The target is a HEAT repeat domain-containing protein from Rhodopirellula sp. SM50.

Target sequence: MFPVFFYFAFVRGEILKTHIQNLVKGDSKARIHALKCIESEGFVASVGNAAQRDERVIPAVVGALVEDKNPEVRSEAQATLVRLGSRTDNRSVFHRVIRDELKLHDEYDASAVNEVLQRIGPDPLEMD

Starting minibinder sequence: DEKLMKKRLEIFKKAVKEARKKGTKREYTYVIVQGMILAQRLSKENRDKALNMLTRLVEALKAGDEKAEDKIFDEMLKFIFSN

Predicted structure:
Amino acid sequence: MFPVFFYFAFVRGEILKTHIQNLVKGDSKARIHALKCIESEGFVASVGNAAQRDERVIPAVVGALVEDKNPEVRSEAQATLVRLGSRTDNRSVFHRVIRDELKLHDEYDASAVNEVLQRIGPDPLEMD
Amino acid sequence: DEKLMKKRLEIFKKAVKEARKKGTKREYTYVIVQGMILAQRLSKENRDKALNMLTRLVEALKAGDEKAEDKIFDEMLKFIFSN
Repeated sequence: MFPVFFYFAFVRGEILKTHIQNLVKGDSKARIHALKCIESEGFVASVGNAAQRDERVIPAVVGALVEDKNPEVRSEAQATLVRLGSRTDNRSVFHRVIRDELKLHDEYDASAVNEVLQRIGPDPLEMD
Repeated sequence: DEKLMKKRLEIFKKAVKEARKKGTKREYTYVIVQGMILAQRLSKENRDKALNMLTRLVEALKAGDEKAEDKIFDEMLKFIFSN
């Protein structure tokens, strides 16, 4: 028998999966709504403190930030990444995951990404 | 899609190499994160299996057991790309 908190974690995981699907496949209004809901619904650290509970979140949100043709969606993706990064227990790994995900994209607006990293706060290991 | 998966594999390979070199908790955490991203298209059940393989890989890295590292790495890639 599942504990009550485990059942709610499972339900939240399915809700987050739906938001990721809407971000990938929805129209612009649905994509913006999904991005706002990702911040509010299912952000949970995964193994270690560096990643989201759902390993698809960072790839999907970074993809929206750098490739979405709608500037309002890109702006919302930026805000979503800042909120996720501000809540992470491991800012250093979060910075690294973002930078490595960006390497998968050939062309992007570097200023938008730099603004995300600036607003999240410095990578503490860069001080060393 | 195949090109994207190849790029993700290269990121993961670099993460493992760095963890082998530096041996820190941060690098072991990063290996697990990138391995799960590589496995993201699998079913929930198979992602759980991939996590178990990644945990075993990190334990081999901590032990410096290069034969186990290579065996587990190869087993995990075959699993991910076969499912």

All structures and outcomes here come from prediction, and no affinity has been measured.

Problem. The reference is the best design so far, initially the starting binder. How does it fare with the replacements Arg8Lys, Gln40Asn and Phe81Met?

Solution. Predicted binding is sharply reduced, with no reliable placement on the target. In the reference, Arg8 in helix 1 forms a salt bridge with target Glu101 and rests against target Leu104. Gln40 in helix 2 grazes target Glu55, Arg56 and Pro59, while Phe81 in helix 4 makes no lasting contact. Lysine keeps the charge but may lack arginine's reach, though any of the three replacements could be responsible.

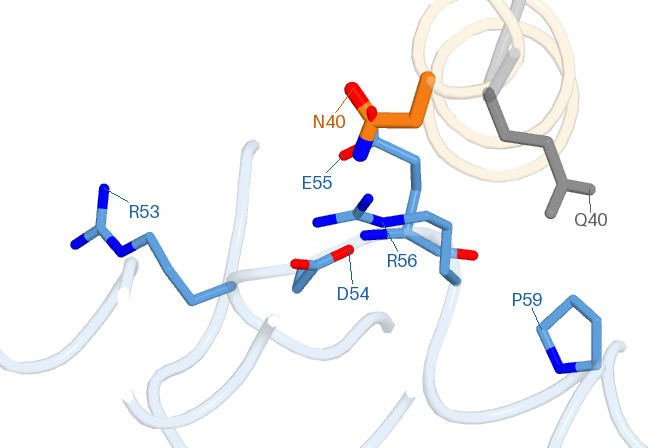
Gln40Asn near target Glu55, Arg56 and Pro59, with the old side chain gray, the new one orange and target residues blue. The close-ups each come from a single predicted structure, whose polar contacts are dashed; the text follows the consensus of the predictions, so the two can differ.

Problem. What does Arg26Leu do in helix 2?

Solution. Computed binding goes up, and this becomes the reference. Arginine lay against target Leu125; leucine keeps that contact and adds target Ser92. Binder Tyr30 also gains a hydrogen bond to the backbone of target Arg96. Removing a positive charge near Arg96 may help, as may the closer packing.

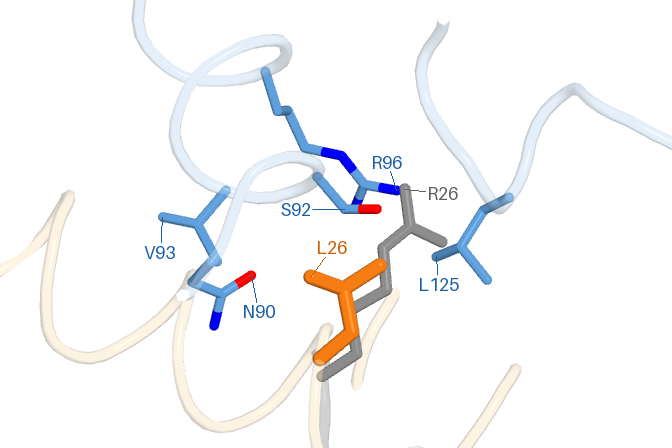
Arg26Leu with target Ser92, Arg96 and Leu125.

Problem. How does the calculation treat Leu51Phe in helix 3?

Solution. It is disfavored and is not kept. Leucine only brushed target Arg53, whereas the larger ring packs against both Ala50 and Arg53. The added contact does not explain the decline.

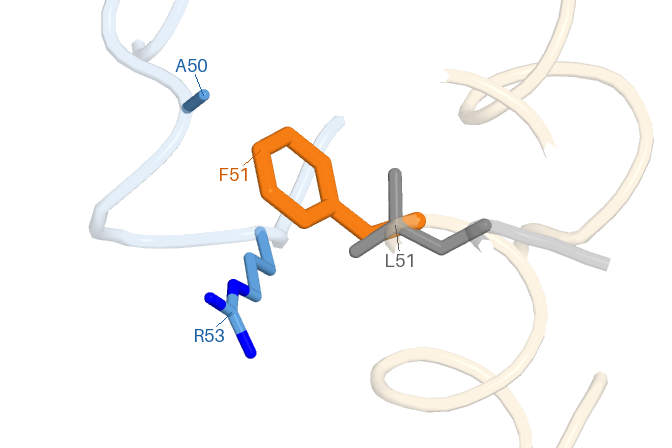
Leu51Phe beside target Ala50 and Arg53.

Problem. What follows from combining Arg8Leu, Lys14Gln and Leu26Tyr?

Solution. Computed binding drops steeply, leaving the binder's position uncertain. Leucine at 8 cannot form the salt bridge to target Glu101, a plausible cause. Tyrosine also adds bulk where Leu26 met target Ser92 and Leu125. Lys14, in helix 1, had no persistent target contact to lose.

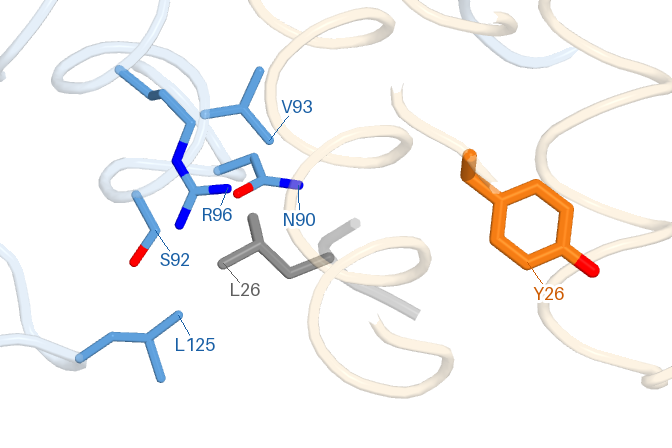
Leu26Tyr near target Ser92 and Leu125.

Problem. What is the effect of Ile11Ala, Tyr30Met and Gln40Met?

Solution. The set is strongly disfavored, and no dependable complex emerges. Alanine removes most of the helix 1 side chain that lay against target Asp100 and Leu104. Tyr30, in helix 2, packed against target Arg96 and Val97 and hydrogen-bonded to Asp100 and the Arg96 backbone, while Gln40 made only glancing contacts. This trial cannot separate their effects.

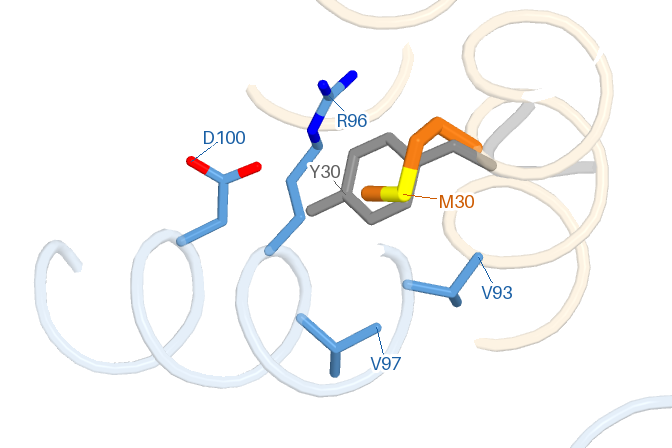
Tyr30Met near target Arg96, Val97 and Asp100.

Problem. What happens with Lys14Ile and Tyr30Met?

Solution. Predicted binding is improved, and both replacements enter the reference. Met30 gives up tyrosine's hydrogen bonds and settles against target Val93 and Arg96, while binder Gln34 gains a hydrogen bond to target Asp100. Flexible methionine may suit this partly nonpolar patch. Position 14 has no stable target contact before or after, but an indirect contribution remains possible. The previous failure evidently involved more than Tyr30Met alone.

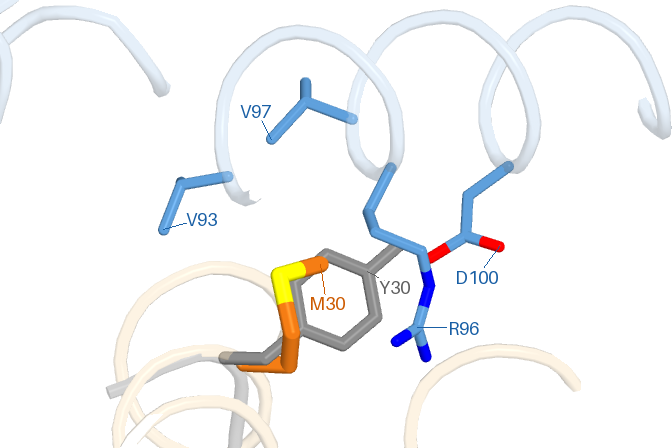
Tyr30Met with target Val93, Arg96, Val97 and Asp100.

Problem. How does Glu27Ser in helix 2 compare with the reference?

Solution. It is predicted to destabilize the complex greatly, and no clear binding mode remains. Glu27 formed a salt bridge with target Arg96. Serine is both short and neutral, so lost reach, lost charge or both could matter.

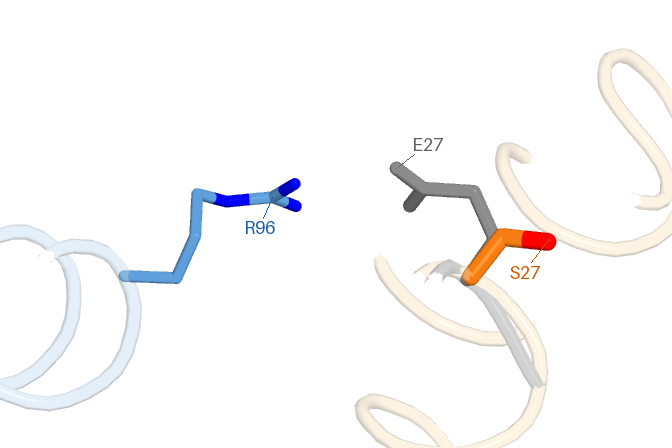
Glu27Ser near target Arg96.

Problem. What do Leu4Glu, Ile11Val and Glu27Lys do together?

Solution. Predicted binding falls far below the reference, without a trustworthy placement. Lysine puts a positive charge where glutamate paired with target Arg96, which suggests repulsion. In helix 1, valine shortens the side chain meeting target Asp100 and Leu104, and glutamate brings charge to a position that lightly touched Leu104. Each could contribute.

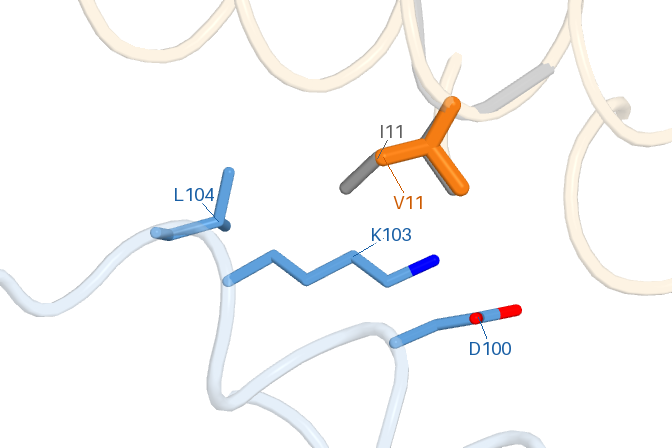
Ile11Val near target Asp100 and Leu104.

Problem. How does the pair Arg8Ala and Leu26Ile fare?

Solution. The calculation strongly disfavors it and cannot place the binder reliably. Alanine can neither reach target Glu101 nor cover Leu104 as arginine did. Isoleucine stays nonpolar but changes the shape presented to target Ser92, Val93 and Leu125. Position 8 is the likelier cause, though it is not isolated here.

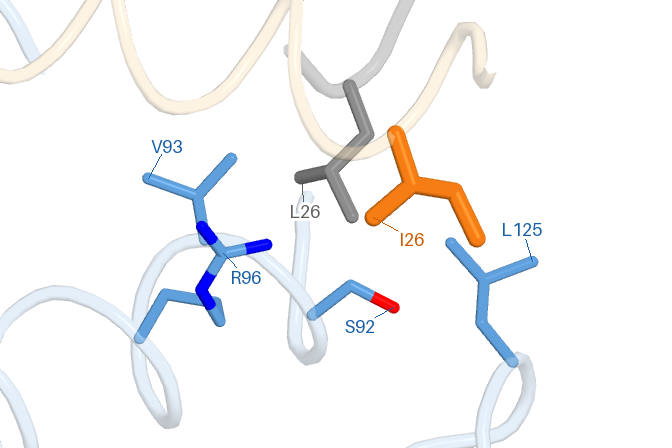
Leu26Ile near target Ser92, Val93 and Leu125.

Problem. What is predicted for Glu27Gly with Gln34Asp, both in helix 2?

Solution. Computed binding goes down sharply. Glycine loses the salt bridge to target Arg96 and makes no lasting contact. Asp34 trades a hydrogen bond to target Asp100 for two negative charges close together. Both changes probably cost something, and glycine may also loosen the helix.

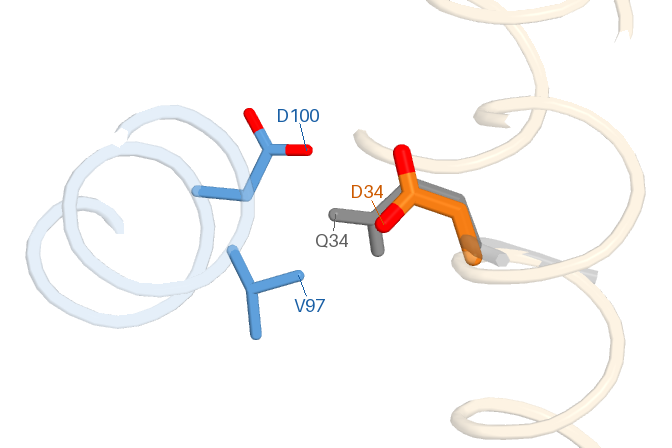
Gln34Asp beside target Val97 and Asp100.

Problem. What comes of Met30Gln and Val33Tyr in helix 2?

Solution. Predicted binding is greatly reduced, and the docking becomes uncertain. Glutamine puts a polar amide where methionine packed against target Val93 and Arg96. Val33 just grazed target Val93 and Val97, and there may be too little room for tyrosine. Either could disturb this patch.

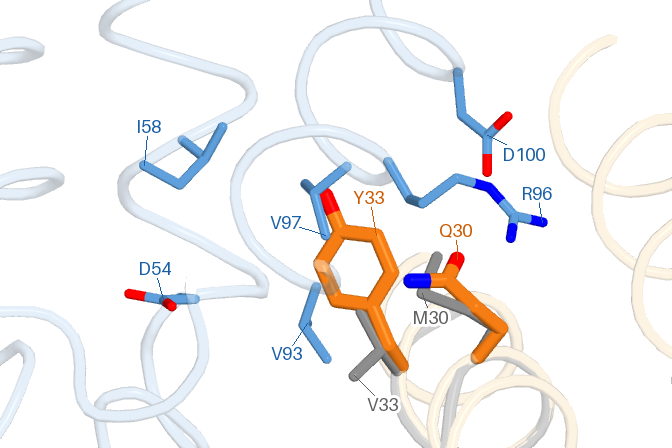
Met30Gln and Val33Tyr near target Val93, Arg96 and Val97.

Problem. How does Ile37Arg in helix 2 affect the complex?

Solution. It is predicted to destabilize it severely, leaving no convincing arrangement. Isoleucine packed against target Glu55 and Pro59. Although acidic target residues lie nearby, the site appears to prefer a compact nonpolar side chain to a long charged one.

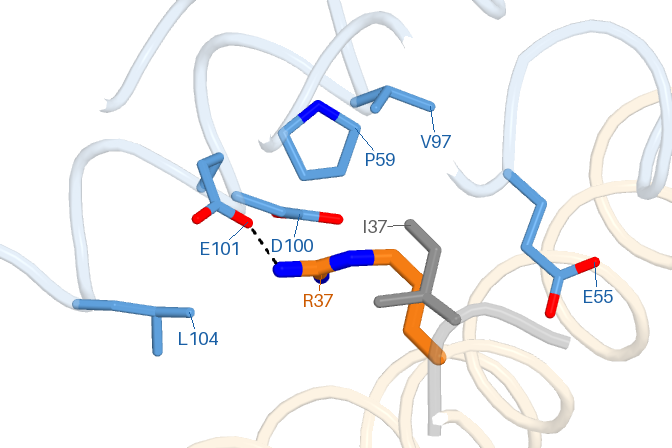
Ile37Arg with target Glu55, Pro59 and Glu101.

Problem. What is the outcome of Ile11Pro and Met30Arg?

Solution. The pair is heavily disfavored, with no reliable binding mode. Proline may distort helix 1 where Ile11 met target Asp100 and Leu104. Arginine brings positive charge to where Met30 lay against target Val93 and the positively charged Arg96. Either is a plausible cause.

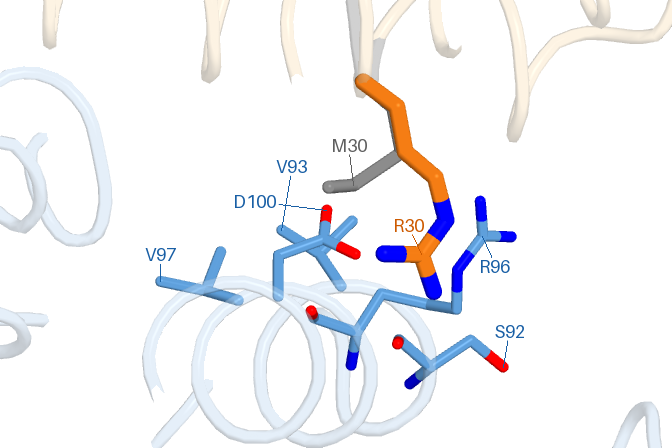
Met30Arg near target Val93 and Arg96.

Problem. What does Arg8His do by itself?

Solution. Computed binding plunges, and the binder has no well-defined placement. Shorter and mostly neutral, histidine is poorly suited to replace both the salt bridge to target Glu101 and the packing against Leu104. This isolates the importance of position 8 and fits the earlier results with lysine, leucine and alanine.

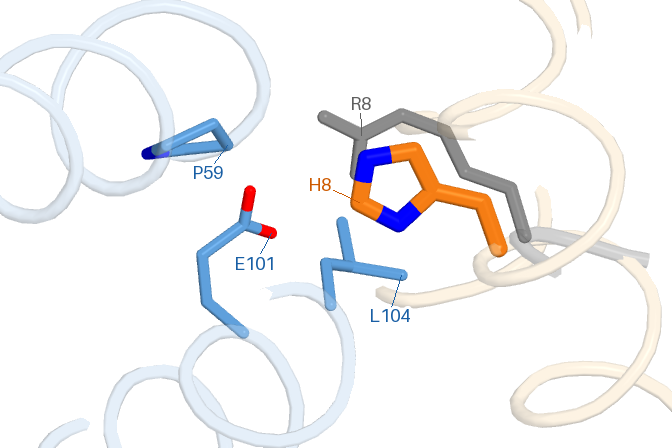
Arg8His near target Glu101 and Leu104.

Problem. How is Lys7Trp in helix 1 judged?

Solution. The calculation strongly disfavors it and yields no dependable complex. Lysine's slender chain rested against target Leu104. A rigid indole may fit poorly there, and losing positive charge near target Asp106 could also matter.

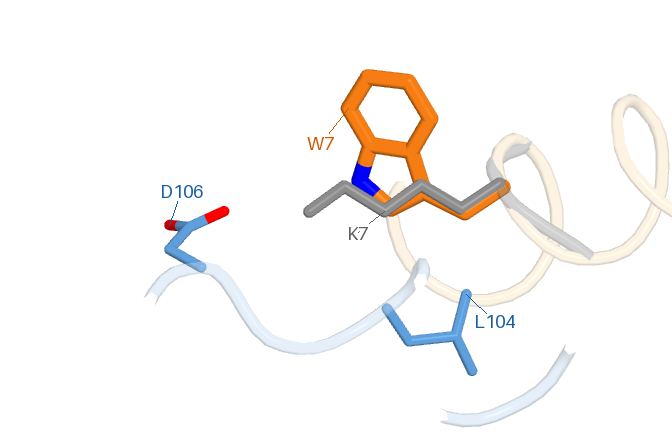
Lys7Trp near target Leu104 and Asp106.

Problem. What results from Glu27Asp, Ile37Glu and Gln40Asp?

Solution. Predicted binding is much reduced, and the binder's position is unresolved. Asp27 keeps its charge but has less reach toward target Arg96. Glu37 replaces nonpolar packing against target Glu55 and Pro59 with a potentially repulsive charge. Asp40 shortens a side chain that lay against target Arg56. Their shares of the loss are unknown.

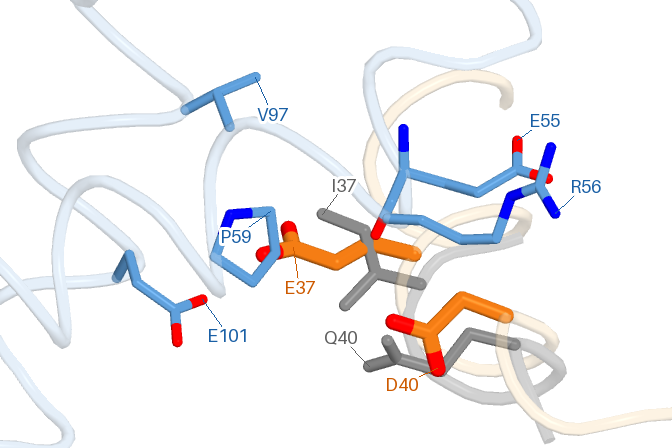
Ile37Glu and Gln40Asp near target Glu55, Arg56 and Pro59.

Problem. What happens with Leu26Glu, Glu27Gln and Leu51Phe?

Solution. The combination is favored by the calculation and becomes the reference. Glu26 keeps contact with target Leu125 but loses Ser92 and Val93. Gln27 gives up the salt bridge and only brushes target Arg96. Phe51 packs against target Arg53, where leucine by now had no stable contact.

These contacts do not readily explain the gain, especially since Leu51Phe alone was disfavored in an earlier background. Perhaps Glu26 preserves negative charge near Arg96 while Gln27 preserves side-chain length. No single replacement can be credited, but the Glu27 salt bridge is dispensable in this setting.

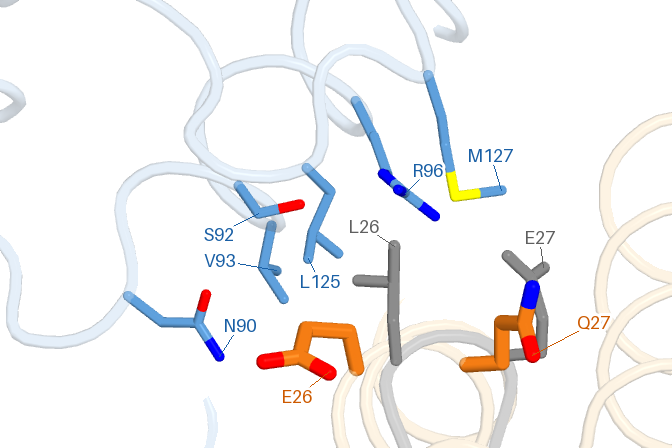
Leu26Glu and Glu27Gln with target Ser92, Val93, Arg96 and Leu125.

This last reference is the best design overall. It carries Lys14Ile, Arg26Glu, Glu27Gln, Tyr30Met and Leu51Phe, and has a confidently modelled interface and far better predicted binding than the start.

Final sequence: DEKLMKKRLEIFKIAVKEARKKGTKEQYTMVIVQGMILAQRLSKENRDKAFNMLTRLVEALKAGDEKAEDKIFDEMLKFIFSN

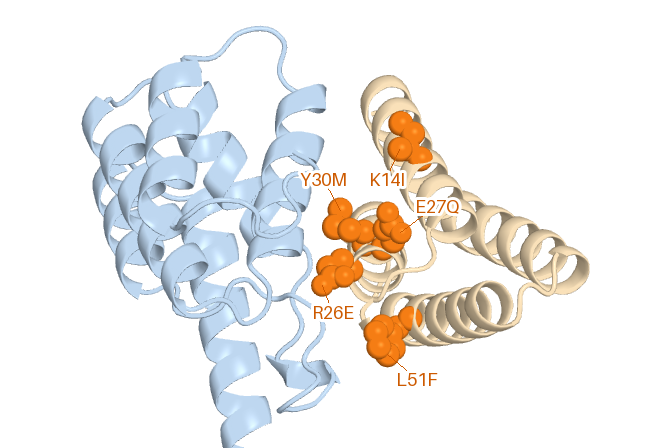
The final complex, with the target pale blue, the binder pale orange and side chains that differ from the start as orange spheres.

Against this target, the predictions favor a first helix with Arg8 paired to target Glu101 and with Leu4, Lys7 and Ile11 gathered around target Leu104. In helix 2, they favor methionine at 30 against target Val93, Arg96 and Val97, a neutral hydrogen-bonding Gln34 facing Asp100, and compact, nonpolar Ile37 against Glu55 and Pro59. Near target Arg96, they favor a long polar side chain at 27, either glutamate or glutamine with Glu26 beside it. In helix 3, Arg47 and Asp48 form modelled salt bridges with target Glu55 and Arg53 respectively, though neither position was varied, and the value of Phe51 appears to depend on context.

The clearest things the predictions advise against are histidine at 8, tryptophan at 7, serine at 27 and arginine at 37. Combined replacements also suggest avoiding other substitutes for Arg8, a shorter side chain or proline at 11, positive charge near target Arg96, bulk at 33, and acids at 34 or 37.